The target is malate dehydrogenase from Arthropoda, possibly just one domain of it.

Target sequence: MESMSYQIISRNEIQSFMKRAMIAVGTNISHAEILSDVLVAGDYRGHFSHGLNRLELYLEDITTKACKADGEPTVLKESAATAWVDGNNLLGPVVGKFCMNLAIKKAKESGIGWVVAKGRDLFNSLLIIRITYNTDN

Starting binder: RTMKAEIEAESPEDALAALLDFFEASGDPLTDDEADALERRLRQEMGKGPKHVSIPKNLDAPFDVDSAFQ

Here is the predicted structure of the unmutated complex.
Amino acid sequence: MESMSYQIISRNEIQSFMKRAMIAVGTNISHAEILSDVLVAGDYRGHFSHGLNRLELYLEDITTKACKADGEPTVLKESAATAWVDGNNLLGPVVGKFCMNLAIKKAKESGIGWVVAKGRDLFNSLLIIRITYNTDN
Amino acid sequence: RTMKAEIEAESPEDALAALLDFFEASGDPLTDDEADALERRLRQEMGKGPKHVSIPKNLDAPFDVDSAFQ
């Protein structure tokens, strides 16, 4: 593990700070947890500067109302293997986690899960997830 | 047994987030070292713009980041 310059700050302490910051600007508690999990991942080398810089952008998105602070994605259409989801302008990690869980569930049940979400950001970018499950043992 | 994730992602950050969710939801969350290695490889592979990312996961074997991109 790479040493931090000035003090040892645990992953849990940074994650707790990020979660509390998002809650302070009005973000739903579960959404703040999801975001904080994503932001501390990949920054384990003790810097956390990338996650903290990204946190600032998400805080701004909530305070300017570019993203909604609360709500859930909506399944607009679905089948055994597919789903079309409205992200309802929620934080990207929130929509992503919802869609990934749904796709994996469908893949385990039917062999494939194909989930497409809209309304994940300001440009209406699509999130496309396709999970294929092969139990050929 | 295998599970394959195919993701349309605009950035390494988006791809990493989706893949972290994939490994957690499939029952084998990535270690911090694996997540760091995955992030570095995603930045290398996606540094030229949005990409379709395809990651196979053998549910009965340890995850190897380098093997996943072959």
């Amino acid at each position: 593990m790479e040493s931090m310059s000035y003090q040892i700050i645990s992953r849990n302490e940074i994650q707790s700070f990020m979660k509390r910051a998002m809650i302070a600007v009005g973000t739903n508690i579960s959404h703040a947890e999801i975001l904080s999990d994503v932001l501390v991942a990949g920054d384990y080398r003790g810097h956390f500067s990338h996650g903290l810089n990204r946190l600032e952008l998400y805080l701004e998105d909530i305070t300017t109302k570019a993203c909604k602070a609360d709500g859930e994605p909506t399944v607009l259409k679905e089948s055994a293997a597919t789903a079309w989801v409205d992200g309802n302008n929620l934080l990207g990690p929130v929509v992503g986690k919802f869609c990934m869980n749904l796709a994996i569930k469908k893949a385990k049940e039917s062999g494939i899960g194909w989930v497409v979400a809209k309304g994940r950001d300001l440009f209406n970018s699509l999130l496309i997830i396709r999970i294929t499950y092969n139990t050929d043992n | 047994r295998t599970m394959k994730a195919e993701i349309e992602a605009e950035s390494p950050e988006d791809a990493l987030a989706a893949l972290l969710d994939f490994f957690e939801a499939s029952g084998d969350p990535l270690t911090d070292d694996e997540a760091d290695a995955l992030e570095r490889r995603l930045r290398q592979e996606m540094g030229k713009g949005p990409k379709h990312v395809s990651i196979p996961k053998n549910l009965d074997a340890p995850f190897d980041v380098d093997s996943a991109f072959q």

Every structure and binding outcome here is computed, not measured.

The first mutant is Glu24Gly + Ser26Tyr, in the binder's first helix. Glu24 forms a salt bridge with target Lys97, while Ser26 only grazes target Ile104. Introducing the pair is predicted to lower binding sharply. Tyr26 reaches target Lys108, but the salt bridge goes, as does binder Asp21's hydrogen bond to the Lys97 backbone. A loosened hold on Lys97 may be responsible, though neither substitution is tested alone. The starting binder remains the parent sequence.

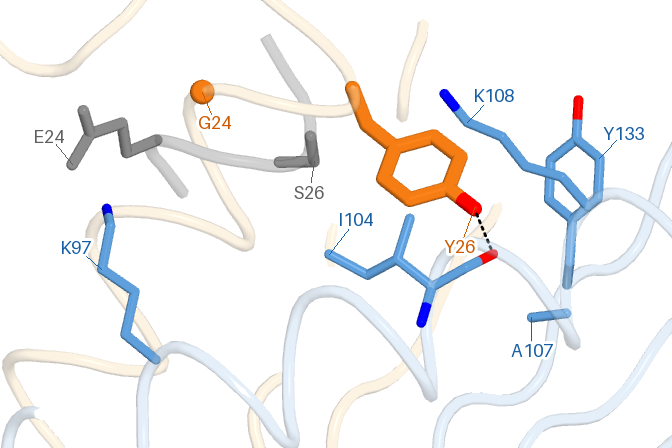
Glu24Gly + Ser26Tyr near target Lys97, Ile104 and Lys108, with old side chains gray, new ones orange and target residues blue. Each close-up shows one of several predicted models, with close polar atoms joined by dashes; the discussion ignores those that don't recur across predictions.

Ala17Asp + Ala25Gly changes the same helix. Ala17 rests on target Val38, and Ala25 brushes target Asn101, Ile104 and Lys108. The likely effect, as modelled, is stronger binding. Asp17 keeps the Val38 contact and adds a salt bridge to target Arg54, while Gly25 touches what alanine did. The charge pair is the plausible cause, although glycine may contribute. Both substitutions enter the parent sequence.

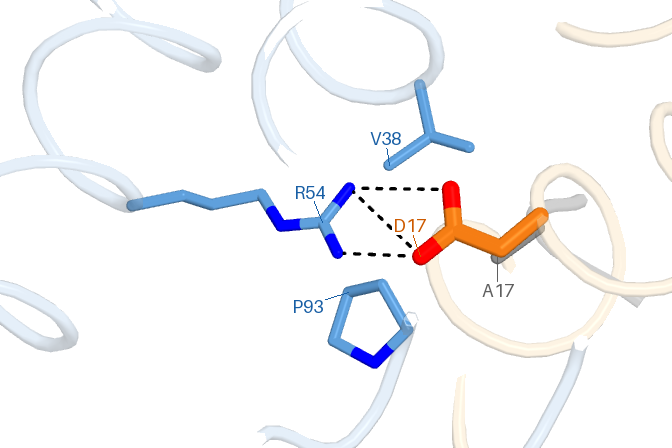
Ala17Asp beside target Val38, Arg54 and Pro93.

Ala9Val alters a first-strand residue with no lasting target contact. The variant looks like neither a better nor a worse binder than the parent sequence in the prediction. Valine makes no lasting contact either, so its extra bulk apparently goes unused. It is not kept.

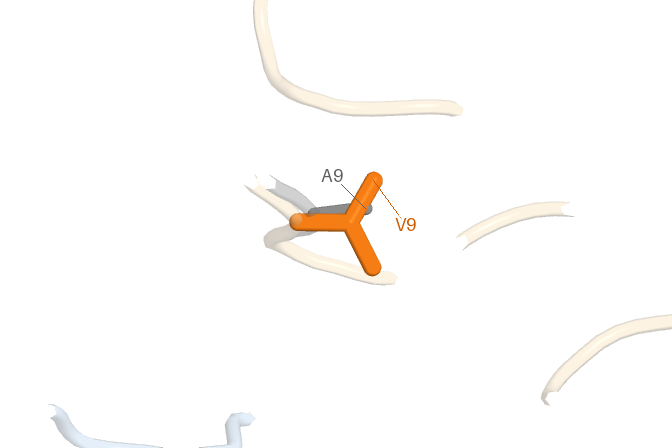
Ala9Val, with no target residue near enough to draw.

Ala18Leu enlarges a first-helix side chain that just reaches target Met100. Introducing it is predicted to raise binding. Leu18 settles against target Gly96 and Leu127, and binder Ile7 shifts from Met100 to target Ile129. Despite some lost contacts elsewhere, leucine probably helps by filling nonpolar space between the target's helix and strand. It joins the parent sequence.

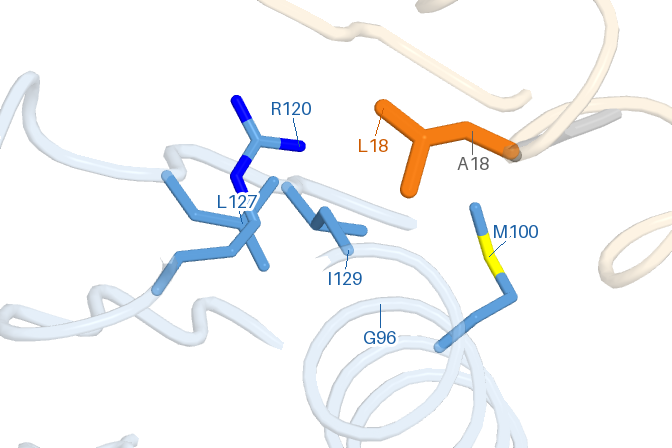
Ala18Leu among target Gly96, Met100, Leu127 and Ile129.

Lys4Asp + Ile7Val changes the first strand, where Lys4 pairs backbone to backbone with target Thr132 and Ile7 leans on target Ile129. The expected effect is much weaker binding, and the mutant cannot be placed reliably on the target. Aspartate is a poor strand former and valine shortens a hydrophobic contact, so either could be at fault. The pair is dropped.

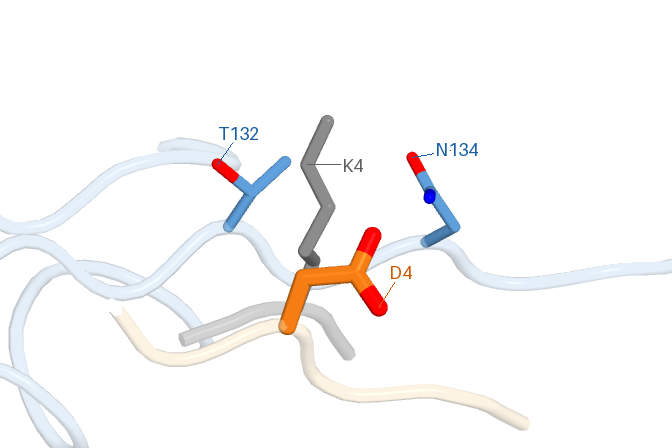
Lys4Asp near target Thr132 and Asn134.

In Thr2Ser + Asp36Glu, Thr2 shares a backbone hydrogen bond with target Asn134, and second-helix Asp36 has no stable contact. The modelled variant looks about as good a binder as the parent sequence. Ser2 keeps the bond, which needs no particular side chain. Glu36 reaches target Tyr44 and binder Leu20 meets target Ala41, without evident benefit. Neither substitution is retained.

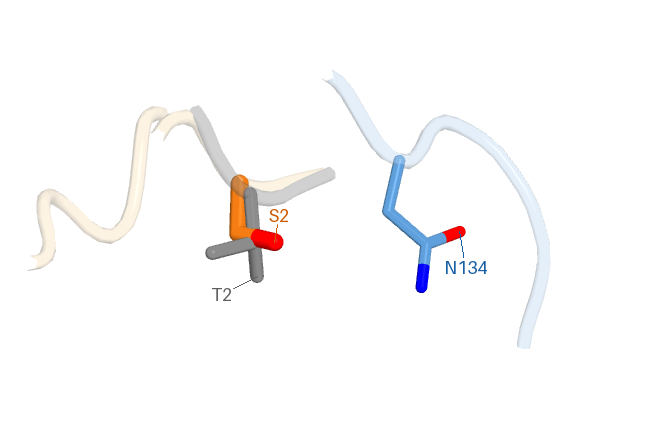
Thr2Ser beside target Asn134.

Met3Glu + Asp17Ser replaces a strand methionine nestled among target Ile104, Lys108, Ile131 and Tyr133, along with the aspartate contacting target Val38 and Arg54. Introducing both is predicted to cut binding severely, leaving no trustworthy bound arrangement. Since earlier designs dock with alanine at 17, a charge in Met3's largely hydrophobic niche is the stronger suspect, though it is not isolated. The parent sequence stands.

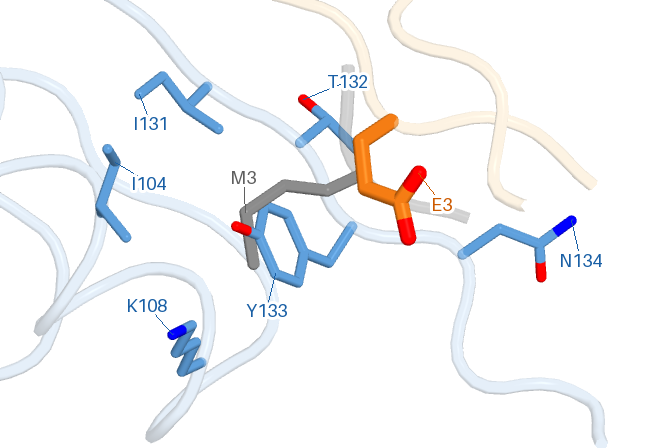
Met3Glu among target Ile104, Lys108, Ile131 and Tyr133.

Next is Gly25Asn + Leu59Lys. Gly25 skims target Asn101, Ile104 and Lys108, while loop residue Leu59 lies against target Tyr133. The computed effect is far weaker binding, with no dependable docking. Asparagine might crowd the target helix, or lysine might cover the aromatic ring poorly. Both are discarded.

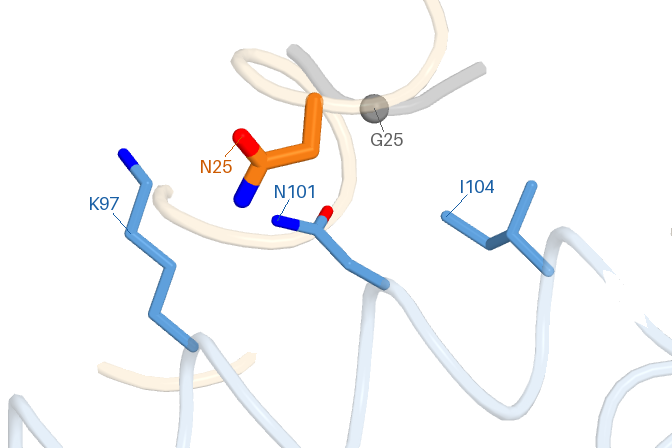
Gly25Asn near target Lys97, Asn101 and Ile104, with the mutant overlaid on the parent's pose.

Leu18Met + Asp33Trp swaps the leucine touching target Gly96 and Leu127, and a second-helix aspartate with no regular partner. This variant looks level with the parent sequence in predicted binding. Met18 contacts target Ile129 instead, and Trp33 finds no partner. Position 18 seems to accept either sizeable aliphatic side chain. The parent sequence is unchanged.

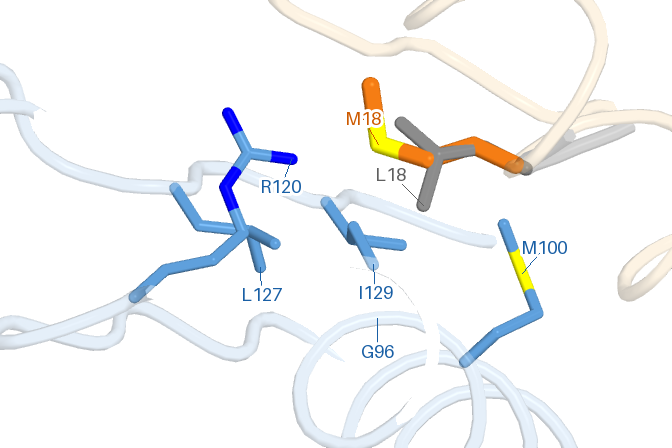
Leu18Met near target Gly96, Leu127 and Ile129.

Ile7Arg replaces just the strand residue resting on target Ile129. Introducing it is expected to lower binding drastically, and no convincing complex emerges. This substitution alone suffices, probably because a long, charged side chain cannot fit where a compact hydrophobe sits. Ile7 stays.

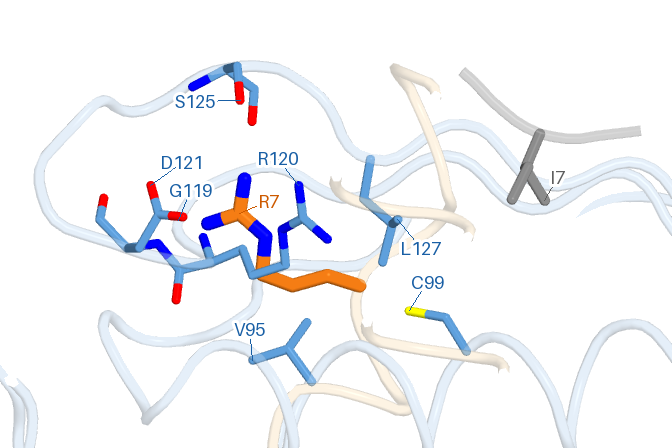
Ile7Arg near target Val95, Cys99, Arg120 and Leu127, with the mutant overlaid on the parent's pose.

Phe22Asn + Asp33Asn changes a first-helix ring lying against target Met100, Ile104 and Ile131, plus the noncontacting Asp33. The predicted effect is that binding gets much weaker, and the binder's placement becomes uncertain. Position 33 tolerated tryptophan in another mutant, so losing phenylalanine's hydrophobic coverage is the likelier explanation. The pair is rejected.

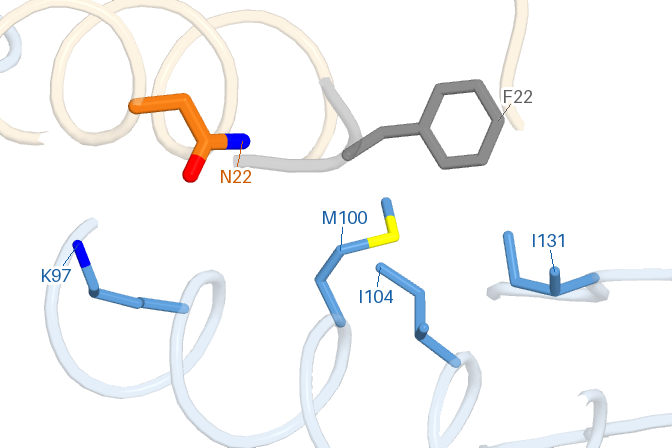
Phe22Asn near target Met100, Ile104 and Ile131, with the mutant overlaid on the parent's pose.

In Glu8Phe + Glu39Tyr, strand residue Glu8 both touches target Ile128 and bonds to its backbone, while second-helix Glu39 hardly reaches target Gly42. The variant looks comparable to the parent sequence in computed binding. Phe8 keeps the backbone bond but loses the packing, Tyr39 rests on Gly42, and binder Glu13 meets target Arg54. These changes may offset one another or simply matter little. Neither substitution is adopted.

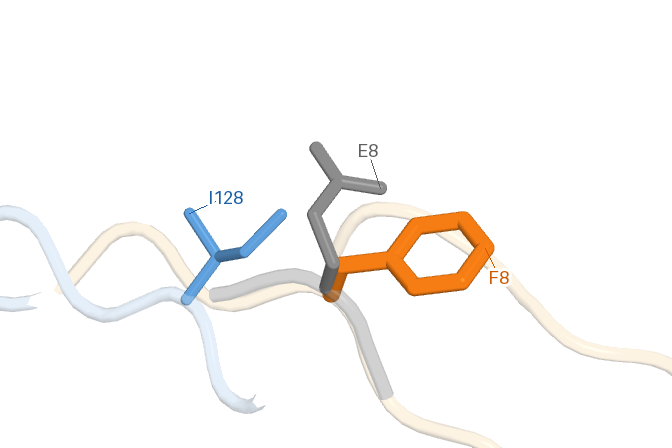
Glu8Phe beside target Ile128.

Lys4Arg revisits the residue paired with the backbone of target Thr132. Introducing it is predicted to leave binding intact. The bond persists, and binder Glu13 again touches target Arg54. Arginine preserves both the charge and the strand pairing, which probably explains the tolerance. The parent sequence keeps lysine.

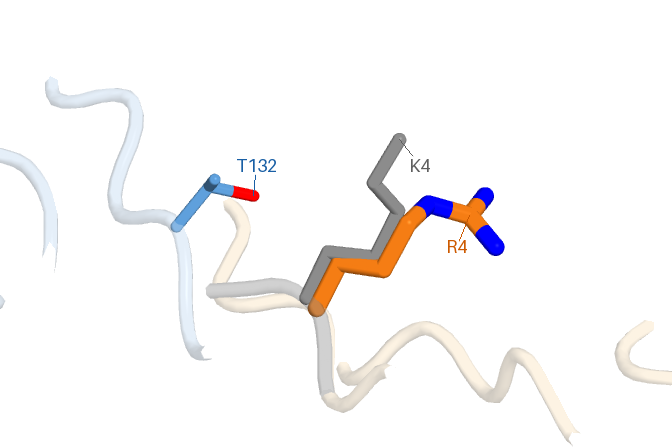
Lys4Arg beside target Thr132.

Arg1Pro alters the binder's N-terminal residue, which lies against target Thr135. The likely effect on modelled binding is essentially nil. Proline touches target Tyr133 instead, suggesting that this loose end can trade one contact for another. It is not carried forward.

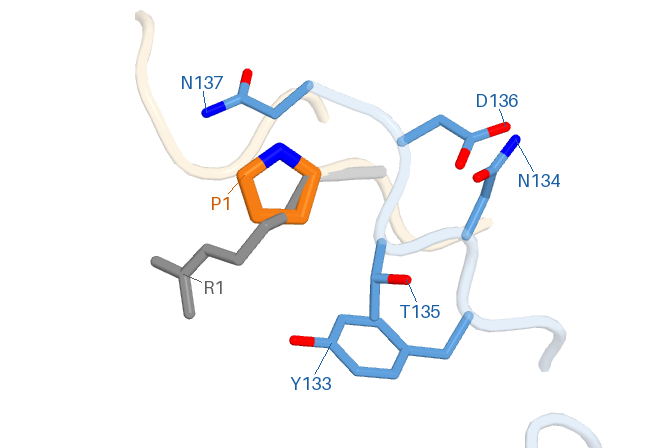
Arg1Pro near target Tyr133, Asn134 and Thr135.

Asp36Glu now appears alone, at a second-helix position lacking a persistent contact. In the prediction, the variant looks no better or worse a binder than the parent sequence. The longer side chain reaches target Tyr44 as before, but that contact apparently adds little. Asp36 remains.

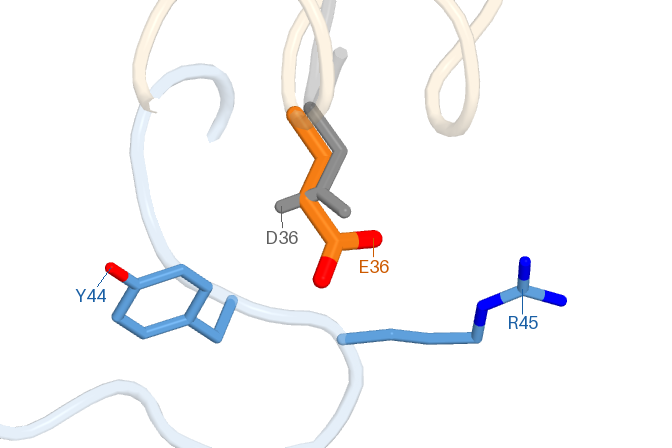
Asp36Glu near target Tyr44 and Arg45.

Glu6Arg + Glu24Gln replaces two acids. Strand residue Glu6 makes both a backbone hydrogen bond and a salt bridge with target Arg130, and helical Glu24 pairs with target Lys97. Introducing the two is predicted to lower binding greatly. The binder shifts, and neither new residue holds a contact. Binder Glu10 also loses its hydrogen bond to target Ser125, and binder Asp14 its salt bridge to target Arg120. Repulsion between Arg6 and Arg130 could unseat the strand, but neutralizing Glu24 may share the blame. Neither is kept.

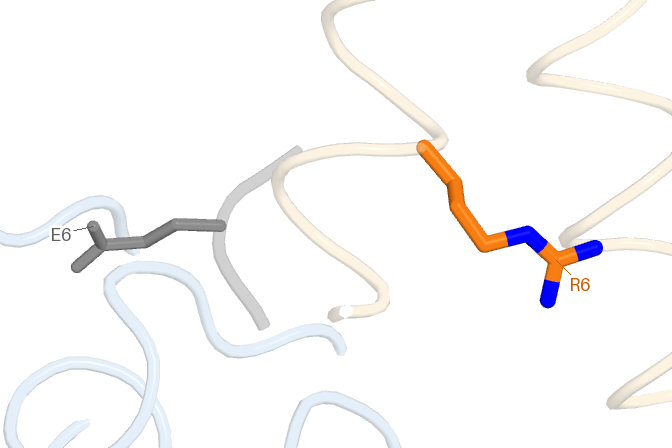
Glu6Arg, with the old binder overlaid on the new pose and no target residue near enough to draw.

The best design overall carries Ala17Asp + Ala18Leu + Ala25Gly. It has a confidently modelled interface and is predicted to bind far better than the starting binder.

Final binder: RTMKAEIEAESPEDALDLLLDFFEGSGDPLTDDEADALERRLRQEMGKGPKHVSIPKNLDAPFDVDSAFQ

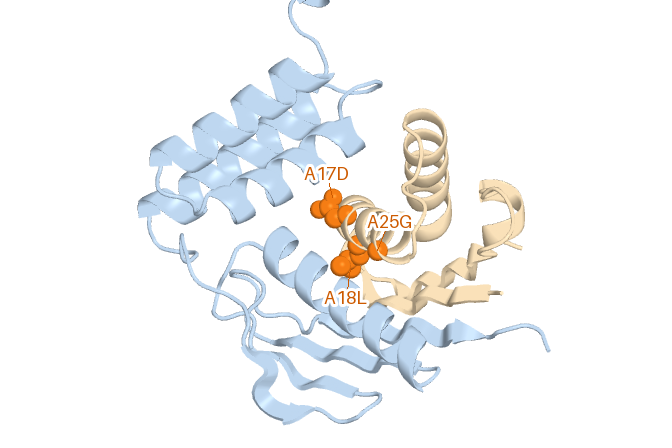
The final complex, with the target pale blue, the binder pale orange and side chains that differ from the start as orange spheres.

For this target, the predictions favor a binder strand whose residues 2, 4, 6 and 8 pair with the backbone of target Asn134, Thr132, Arg130 and Ile128. Alongside it, they favor hydrophobic side chains: binder Met3 and Phe22 around target Ile104 and Ile131, Ile7 on target Ile129, leucine or methionine at binder position 18, and probably Leu59 on target Tyr133. Acids suit the surrounding basic residues, with binder Glu6, Asp14, Asp17, Glu24 and Asp32 meeting target Arg130, Arg120, Arg54, Lys97 and Arg11, respectively, though none of these pairs is tested alone.

The clearest thing to avoid is arginine at binder position 7. Paired substitutions also caution against polar residues at 3, 22 and 59, aspartate at 4, asparagine at 25, and removing the acids at 6 and 24. The substitutions tried at 1, 2, 8, 9, 36 and 39 are tolerated but bring no predicted gain.